User: How can an antibody grip a surface where exposed tryptophans and leucines sit among charged side chains? The target is a DUF427 domain-containing protein from Actinomycetota.

Target sequence: MTKAVFDGVVLAESDDVKVVEGMTYFPLESLTEGVLLDSPTTSRCVWKGKARYWHVQGKSEIATDAAFAYEKPWPLARRLVSDRVAFWQGVEVVED

Starting antibody Fv: VH: QITLKESGPTLVKPTQTLTLTCTVSGFSLTQYMVHWIRQPPGKALEWLGVIYIDGVIEYNAAFMSRLTITKDNSKNQVVLTMNNMDPVDTATYYCARLTTRFDPRSYWGQGTLVTVSS VL: DIQMTQSPSSLSASVGDRVTITCKASQDIDSVLAWYQQKPGKAPKLLIYDTSKRATGVPDRFSGSGYGTDFTFTISSLQPEDIATYFCQQLNSLLYTFGQGTKLEIK

Predicted complex (target, then binder):
Amino acid sequence: MTKAVFDGVVLAESDDVKVVEGMTYFPLESLTEGVLLDSPTTSRCVWKGKARYWHVQGKSEIATDAAFAYEKPWPLARRLVSDRVAFWQGVEVVED
Amino acid sequence: QITLKESGPTLVKPTQTLTLTCTVSGFSLTQYMVHWIRQPPGKALEWLGVIYIDGVIEYNAAFMSRLTITKDNSKNQVVLTMNNMDPVDTATYYCARLTTRFDPRSYWGQGTLVTVSS
Amino acid sequence: DIQMTQSPSSLSASVGDRVTITCKASQDIDSVLAWYQQKPGKAPKLLIYDTSKRATGVPDRFSGSGYGTDFTFTISSLQPEDIATYFCQQLNSLLYTFGQGTKLEIK
């Protein structure tokens, strides 16, 4: 069981994660409701496509742009990142 | 420092099997995939395939019947095997890693020229 | 298979010239196209990805544009170190395919 945790909140928990380039991708359906806040931030990858970002809501703090996903991944990335979200920048990923 | 280096024979006879080894440094094969690409002299690059971090392989359909890619994560090695070599398979063979999203570039080995002739 | 056709196959230009190379895809590839520079005896170097994004450390004289099937690579002011072969790659289909290249020489 793998969890993503920020500021006392479990953001996602799943046995079905993918680790790509050191980032752990959780199924979208494993997200805790209400933890993602809208952000205008995007980025481009050479082979994964366009990433969309969200801020992450903790109990008392917000992690800026700490979640991202590839909503229309390019072909090489599809089996790895489709319908998944990854966390970084202050979000801890732990395994039981 | 991220490096990739191809090694193996530079001369192969028709019908023989080619085996090339890509040795990587500066990154883990458990976190990054490696591509094989070749370039016949004076011609376009041809993508041969990729091995994913979990060992799943995508092959170029044109080579699928005679191409095998394997890896050994602990030895930092990715191995290309191509059966039934023909003079048209004469090319420089590269292994490559594509970039992370924070540092968009590609990392290629120096390449190794494999000549197929009698 | 998506075929990538470049033109011209070779090109000779003077230092300071604007150089334009085109790449045409046999099918719509959206914006999923990269440009590479390859010097003799060397591995390719990524210059442009996603049609117009410059890779790390690439000078801004290199640019790209296009969409769908018609793509353009431009060097705004040719420098002596830009002698190389340039080629495109589509990444919209898992059978990644490359243009045949444009050999660029200085007059």

Advisor: It has to cover the greasy groups while leaving nearby charges with water or a suitable partner. All structures and outcomes here are computed rather than measured, so real binding may differ. Numbering is sequential along each chain and follows no antibody scheme.

User: How would binding shift with heavy-chain His35Trp and Tyr52Pro?

Advisor: It is predicted to weaken greatly. Both original residues rest against target Leu76. Heavy-chain Tyr52 also hydrogen-bonds to that leucine's backbone and touches target Arg79 and Leu80. The candidate has no reliable pose, so crowding by tryptophan or loop distortion by proline is only a guess. The start remains the working design.

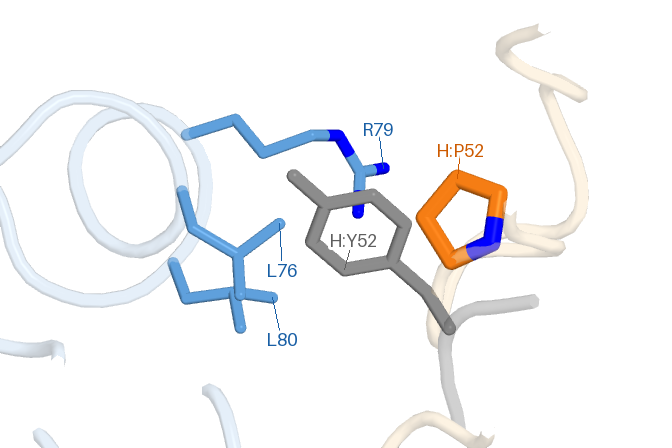
Heavy-chain Tyr52Pro is overlaid on the earlier pose, with the old side chain gray, the new one orange, and target Leu76, Arg79 and Leu80 blue. Each close-up shows one of several predicted models, with close polar atoms joined by dashes; some don't hold up in repeat predictions, and the text doesn't count them.

User: Is the binder improved by heavy-chain Thr99Gly?

Advisor: It appears not; predicted binding worsens sharply. Threonine, in CDR-H3, lies against target Val46 and makes a backbone hydrogen bond to target Trp47. Glycine keeps neither contact, and other contacts with target Val46 and Leu76 disappear, suggesting that the interface loosens more widely.

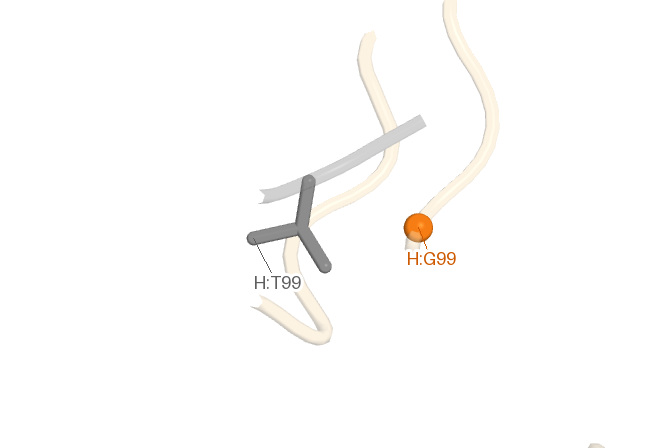
Heavy-chain Thr99Gly is shown with the old binder overlaid on the new pose and no target residue near enough to draw.

User: Do heavy-chain Tyr52Glu and Arg101Tyr hurt binding?

Advisor: Yes, the predicted harm is large. They remove the ring covering the target's Leu76 helix and an arginine that touches target Cys45 and Phe68 and hydrogen-bonds to target Tyr53. No dependable pose emerges, and the two effects cannot be separated.

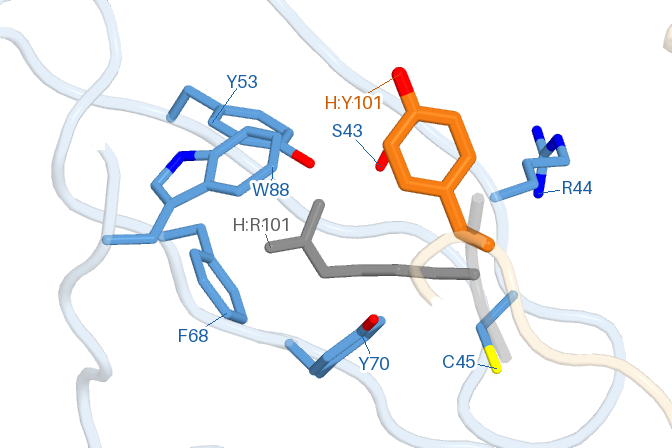
Heavy-chain Arg101Tyr is shown near target Cys45, Tyr53, Phe68 and Tyr70.

User: Suppose heavy-chain Tyr32Arg were introduced. What would happen?

Advisor: Binding is expected to weaken greatly. This CDR-H1 tyrosine leans on target Glu21. Arginine might seem a natural partner for that acid, but the candidate cannot be placed with confidence. The ring's shape may matter more than an opposite charge.

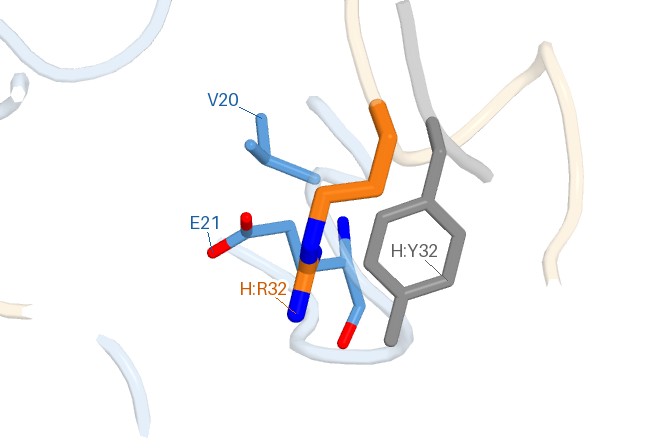
Heavy-chain Tyr32Arg is overlaid on the earlier pose beside target Val20 and Glu21.

User: Could you help me understand how heavy-chain Gln31Asn and Val56Gln affect recognition?

Advisor: Predicted recognition suffers badly. Heavy-chain Gln31 shares a backbone-to-backbone hydrogen bond with target Glu21, and heavy-chain Val56 touches target Arg79. Asparagine could in principle keep that bond, but the new pose is too uncertain to explain the loss.

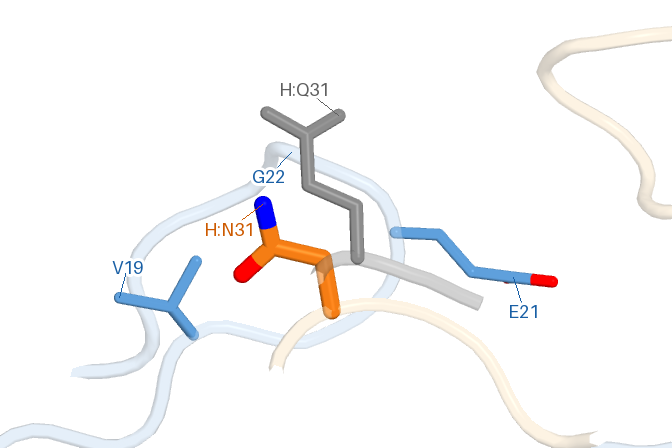
Heavy-chain Gln31Asn is shown with target Val19, Glu21 and Gly22.

User: How would binding shift with heavy-chain Phe102Ile and light-chain Asn92Phe?

Advisor: It is predicted to fall steeply, so the start is still the working design. There, heavy-chain Phe102 meets target Trp88, while light-chain Asn92 only grazes target Pro75. Without a trustworthy new pose, removing one ring and adding the other are both possible causes.

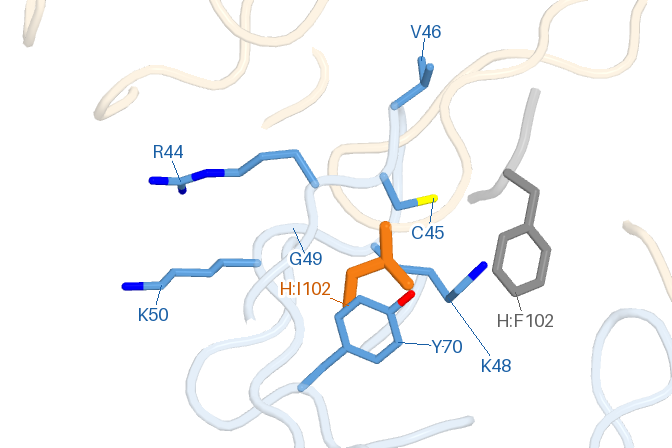
Heavy-chain Phe102Ile is overlaid on the earlier pose, with target residues including Arg44, Val46, Lys48 and Tyr70.

User: Is the binder improved by heavy-chain Ile53Asn and Arg101Glu?

Advisor: It appears so, with a large predicted gain, and this becomes the working design. Isoleucine only brushes target Val19 and Val20, whereas asparagine hydrogen-bonds to the Val19 backbone. Glutamate gives up arginine's contacts with target Tyr53 and Phe68, but stays against Cys45, forms a salt bridge with Lys48 and hydrogen-bonds to Tyr70.

These bonds plausibly outweigh the nearby like charge of target Glu21 and some lost packing on target Leu76 and Arg79. Neither substitution can take the credit alone.

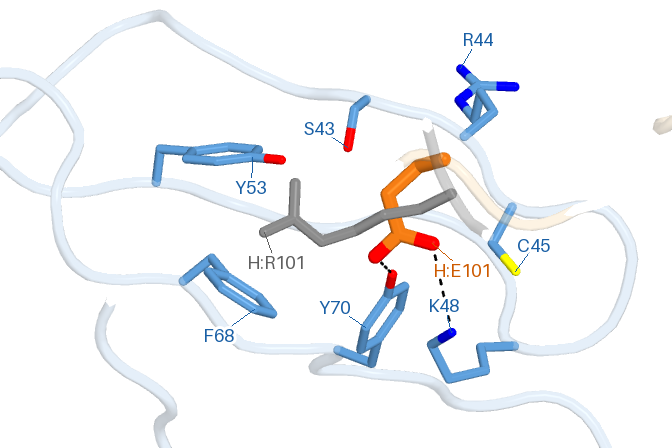
Heavy-chain Arg101Glu is shown among target Cys45, Lys48, Tyr53, Phe68 and Tyr70.

User: Do heavy-chain Tyr52Phe and Glu58Leu hurt binding?

Advisor: Yes, predicted binding drops sharply. Phenylalanine lacks the hydroxyl for bonding to the target Leu76 backbone, and while still touching that residue, it trades target Leu80 for Trp47. The new leucine hardly reaches target Leu76, which glutamate contacts. Light-chain Tyr49 also loses target Arg44 and Cys45, so the pair may shift the whole fit.

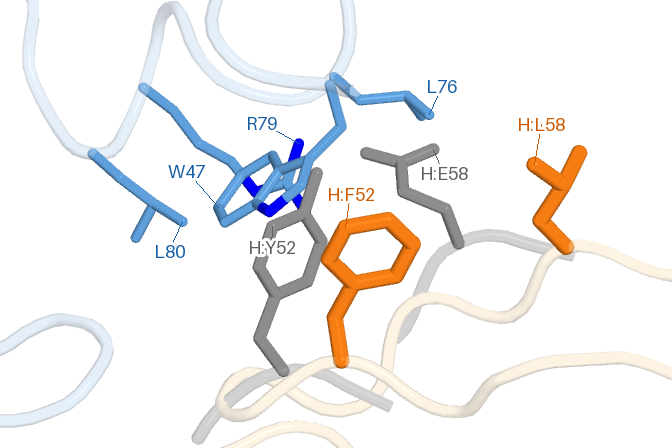
Heavy-chain Tyr52Phe and Glu58Leu are shown with target Trp47, Leu76, Arg79 and Leu80.

User: Suppose heavy-chain Glu101Val and light-chain Asn92Thr were introduced. What then?

Advisor: Binding is expected to weaken greatly. Valine cannot replace glutamate's bonds to target Lys48 and Tyr70, and merely skims target Ser43, Arg44 and Cys45. Light-chain position 92 grazes target Pro75 either way, making the lost carboxylate the likelier cause.

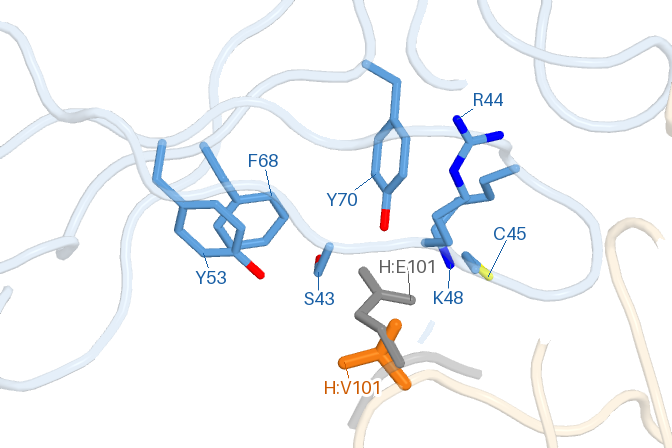
Heavy-chain Glu101Val is shown near target Ser43, Arg44, Cys45, Lys48 and Tyr70.

User: How does heavy-chain Thr99Gly affect recognition in the current working design?

Advisor: Predicted recognition improves, and the substitution is kept. Here threonine touches target Val46 but lacks the backbone hydrogen bond to target Trp47. Glycine gives up that touch and restores the bond, while heavy-chain Glu101 gains contact with target Phe68. The same substitution is harmful in the starting design, so flexibility may help only once the loop is anchored elsewhere.

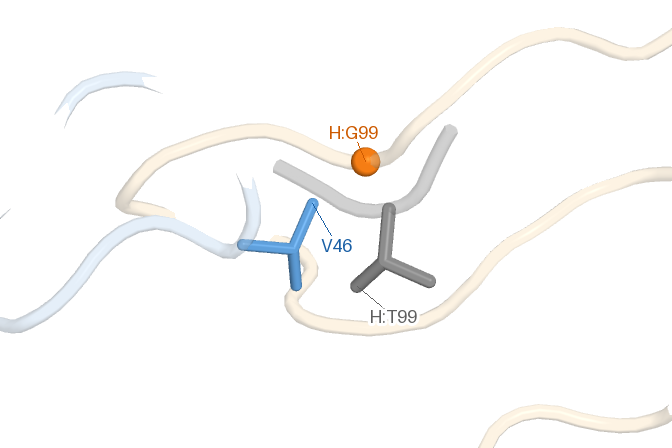
Heavy-chain Thr99Gly is shown beside target Val46.

User: How would binding shift with heavy-chain Met33Leu and light-chain Leu95Pro?

Advisor: It is predicted to strengthen, and both join the working design. Leucine, like methionine, lies against target Trp47, while light-chain position 95 has no stable target contact before or after. CDR-H2 gains packing on target Val20, Leu76 and Arg79, although heavy-chain Gly99 loses its hydrogen bond and heavy-chain Gln31 some packing. The branched leucine or rigid proline may reseat the loops.

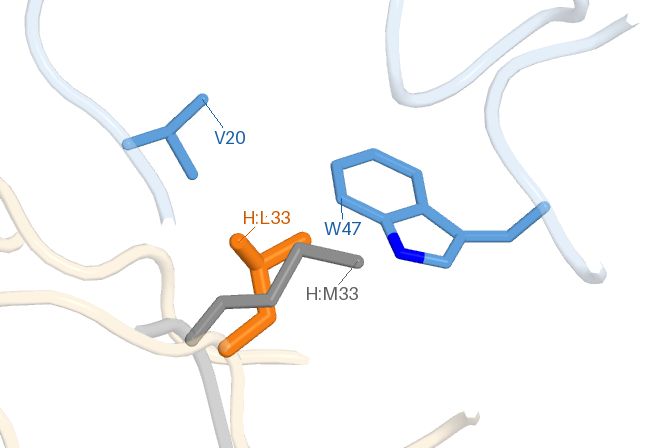
Heavy-chain Met33Leu is shown with target Val20 and Trp47.

User: Is the binder improved by heavy-chain Gln31Glu and light-chain Lys53Thr?

Advisor: It appears not; predicted binding hardly changes, and neither is kept. The bond from heavy-chain position 31 to target Glu21 survives, as suits a backbone interaction. Threonine has less contact than lysine with target Arg44, and light-chain Asp50 and Ser52 lose hydrogen bonds to that arginine, apparently at little cost.

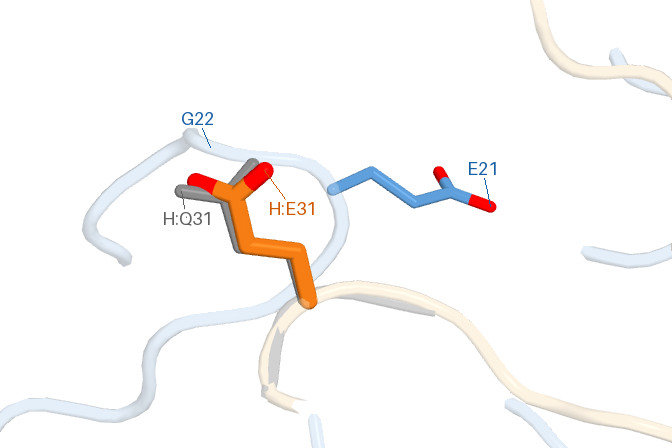
Heavy-chain Gln31Glu is shown beside target Glu21 and Gly22.

User: Does heavy-chain Phe102Asp hurt binding?

Advisor: No, predicted binding is essentially unchanged, and the working design stays. Phenylalanine now touches target Met23, Phe68 and Trp88, whereas aspartate makes no lasting contact. The contacts do not explain why losing that packing costs so little.

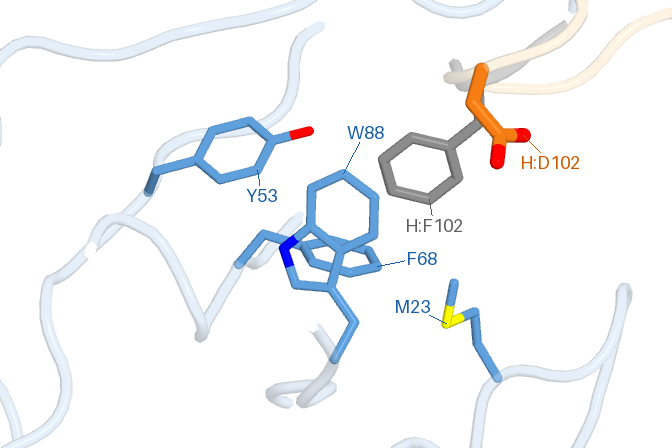
Heavy-chain Phe102Asp is shown with target Met23, Tyr53, Phe68 and Trp88.

User: Suppose heavy-chain Tyr52Phe and light-chain Lys53Asn were introduced. What would happen?

Advisor: Little change is predicted, and neither is carried forward. Phenylalanine still covers target Leu76 and Leu80 but loses the hydrogen bond and the Arg79 contact. Asparagine stays against target Arg44, though neighbouring light-chain bonds to it disappear. The hydroxyl seems dispensable here, so the earlier loss with this ring may reflect heavy-chain Glu58Leu or the different background.

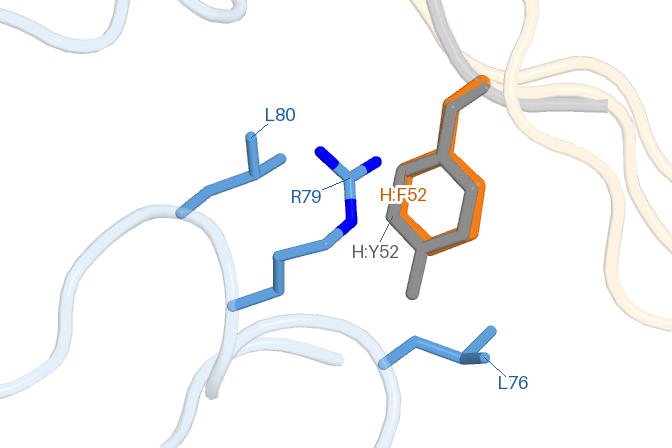
Heavy-chain Tyr52Phe is shown with target Leu76, Arg79 and Leu80.

User: What does heavy-chain Phe102Leu do to recognition?

Advisor: Predicted recognition looks essentially the same, so phenylalanine stays. The smaller leucine keeps target Trp88 but loses Met23 and Phe68. Together with the aspartate result, this suggests a tolerant position in the working design.

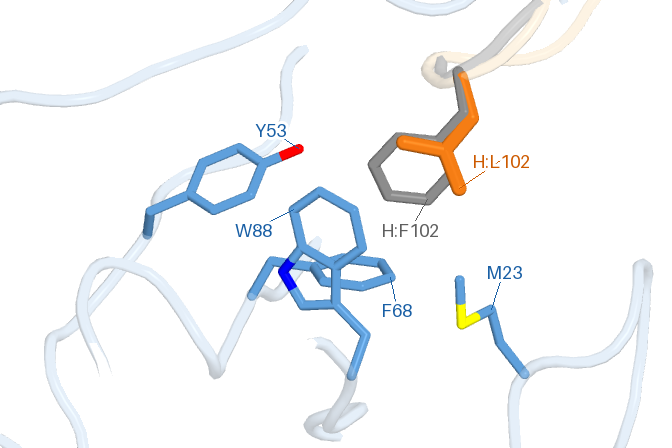
Heavy-chain Phe102Leu is shown with target Met23, Tyr53, Phe68 and Trp88.

User: Which design ranks highest, and what does this target want?

Advisor: The best carries heavy-chain Met33Leu, Ile53Asn, Thr99Gly and Arg101Glu with light-chain Leu95Pro. It is predicted to bind far better than the start, with a confidently modelled interface.

Final design: VH: QITLKESGPTLVKPTQTLTLTCTVSGFSLTQYLVHWIRQPPGKALEWLGVIYNDGVIEYNAAFMSRLTITKDNSKNQVVLTMNNMDPVDTATYYCARLGTEFDPRSYWGQGTLVTVSS VL: DIQMTQSPSSLSASVGDRVTITCKASQDIDSVLAWYQQKPGKAPKLLIYDTSKRATGVPDRFSGSGYGTDFTFTISSLQPEDIATYFCQQLNSLPYTFGQGTKLEIK

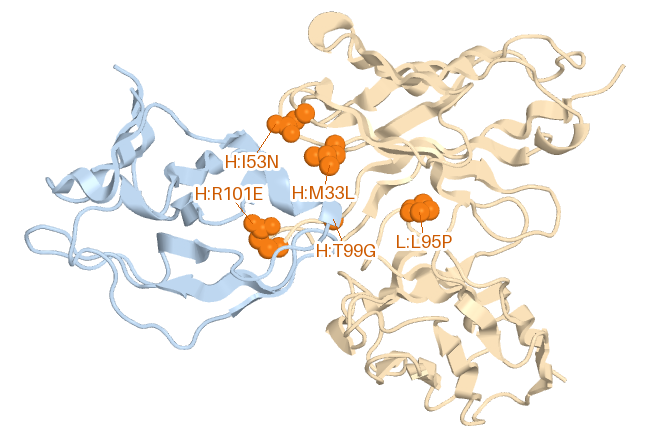
The final complex is shown with the target pale blue, the binder pale orange, and side chains that differ from the start as orange spheres.

The predictions favor polar anchors around a hydrophobic centre. The anchors, introduced together, are an acid at heavy-chain 101 for target Lys48 and Tyr70, and a small amide at heavy-chain 53 for the target Val19 backbone. In the centre, they favor an aromatic ring at heavy-chain 52 against target Leu76 and Leu80, and aliphatic side chains at heavy-chain 33 and 98 against target Trp47. Light-chain Tyr49 and Asp50 meet the target's Arg44 region, though no candidate tests them.

Glycine at heavy-chain 99 is favored only with the anchors present, while heavy-chain 102 and light-chain 53 appear tolerant in the final design. The predictions argue against arginine in place of heavy-chain Tyr32 and, from paired substitutions only, against losing the ring at heavy-chain 52 or the glutamates at heavy-chain 58 and 101.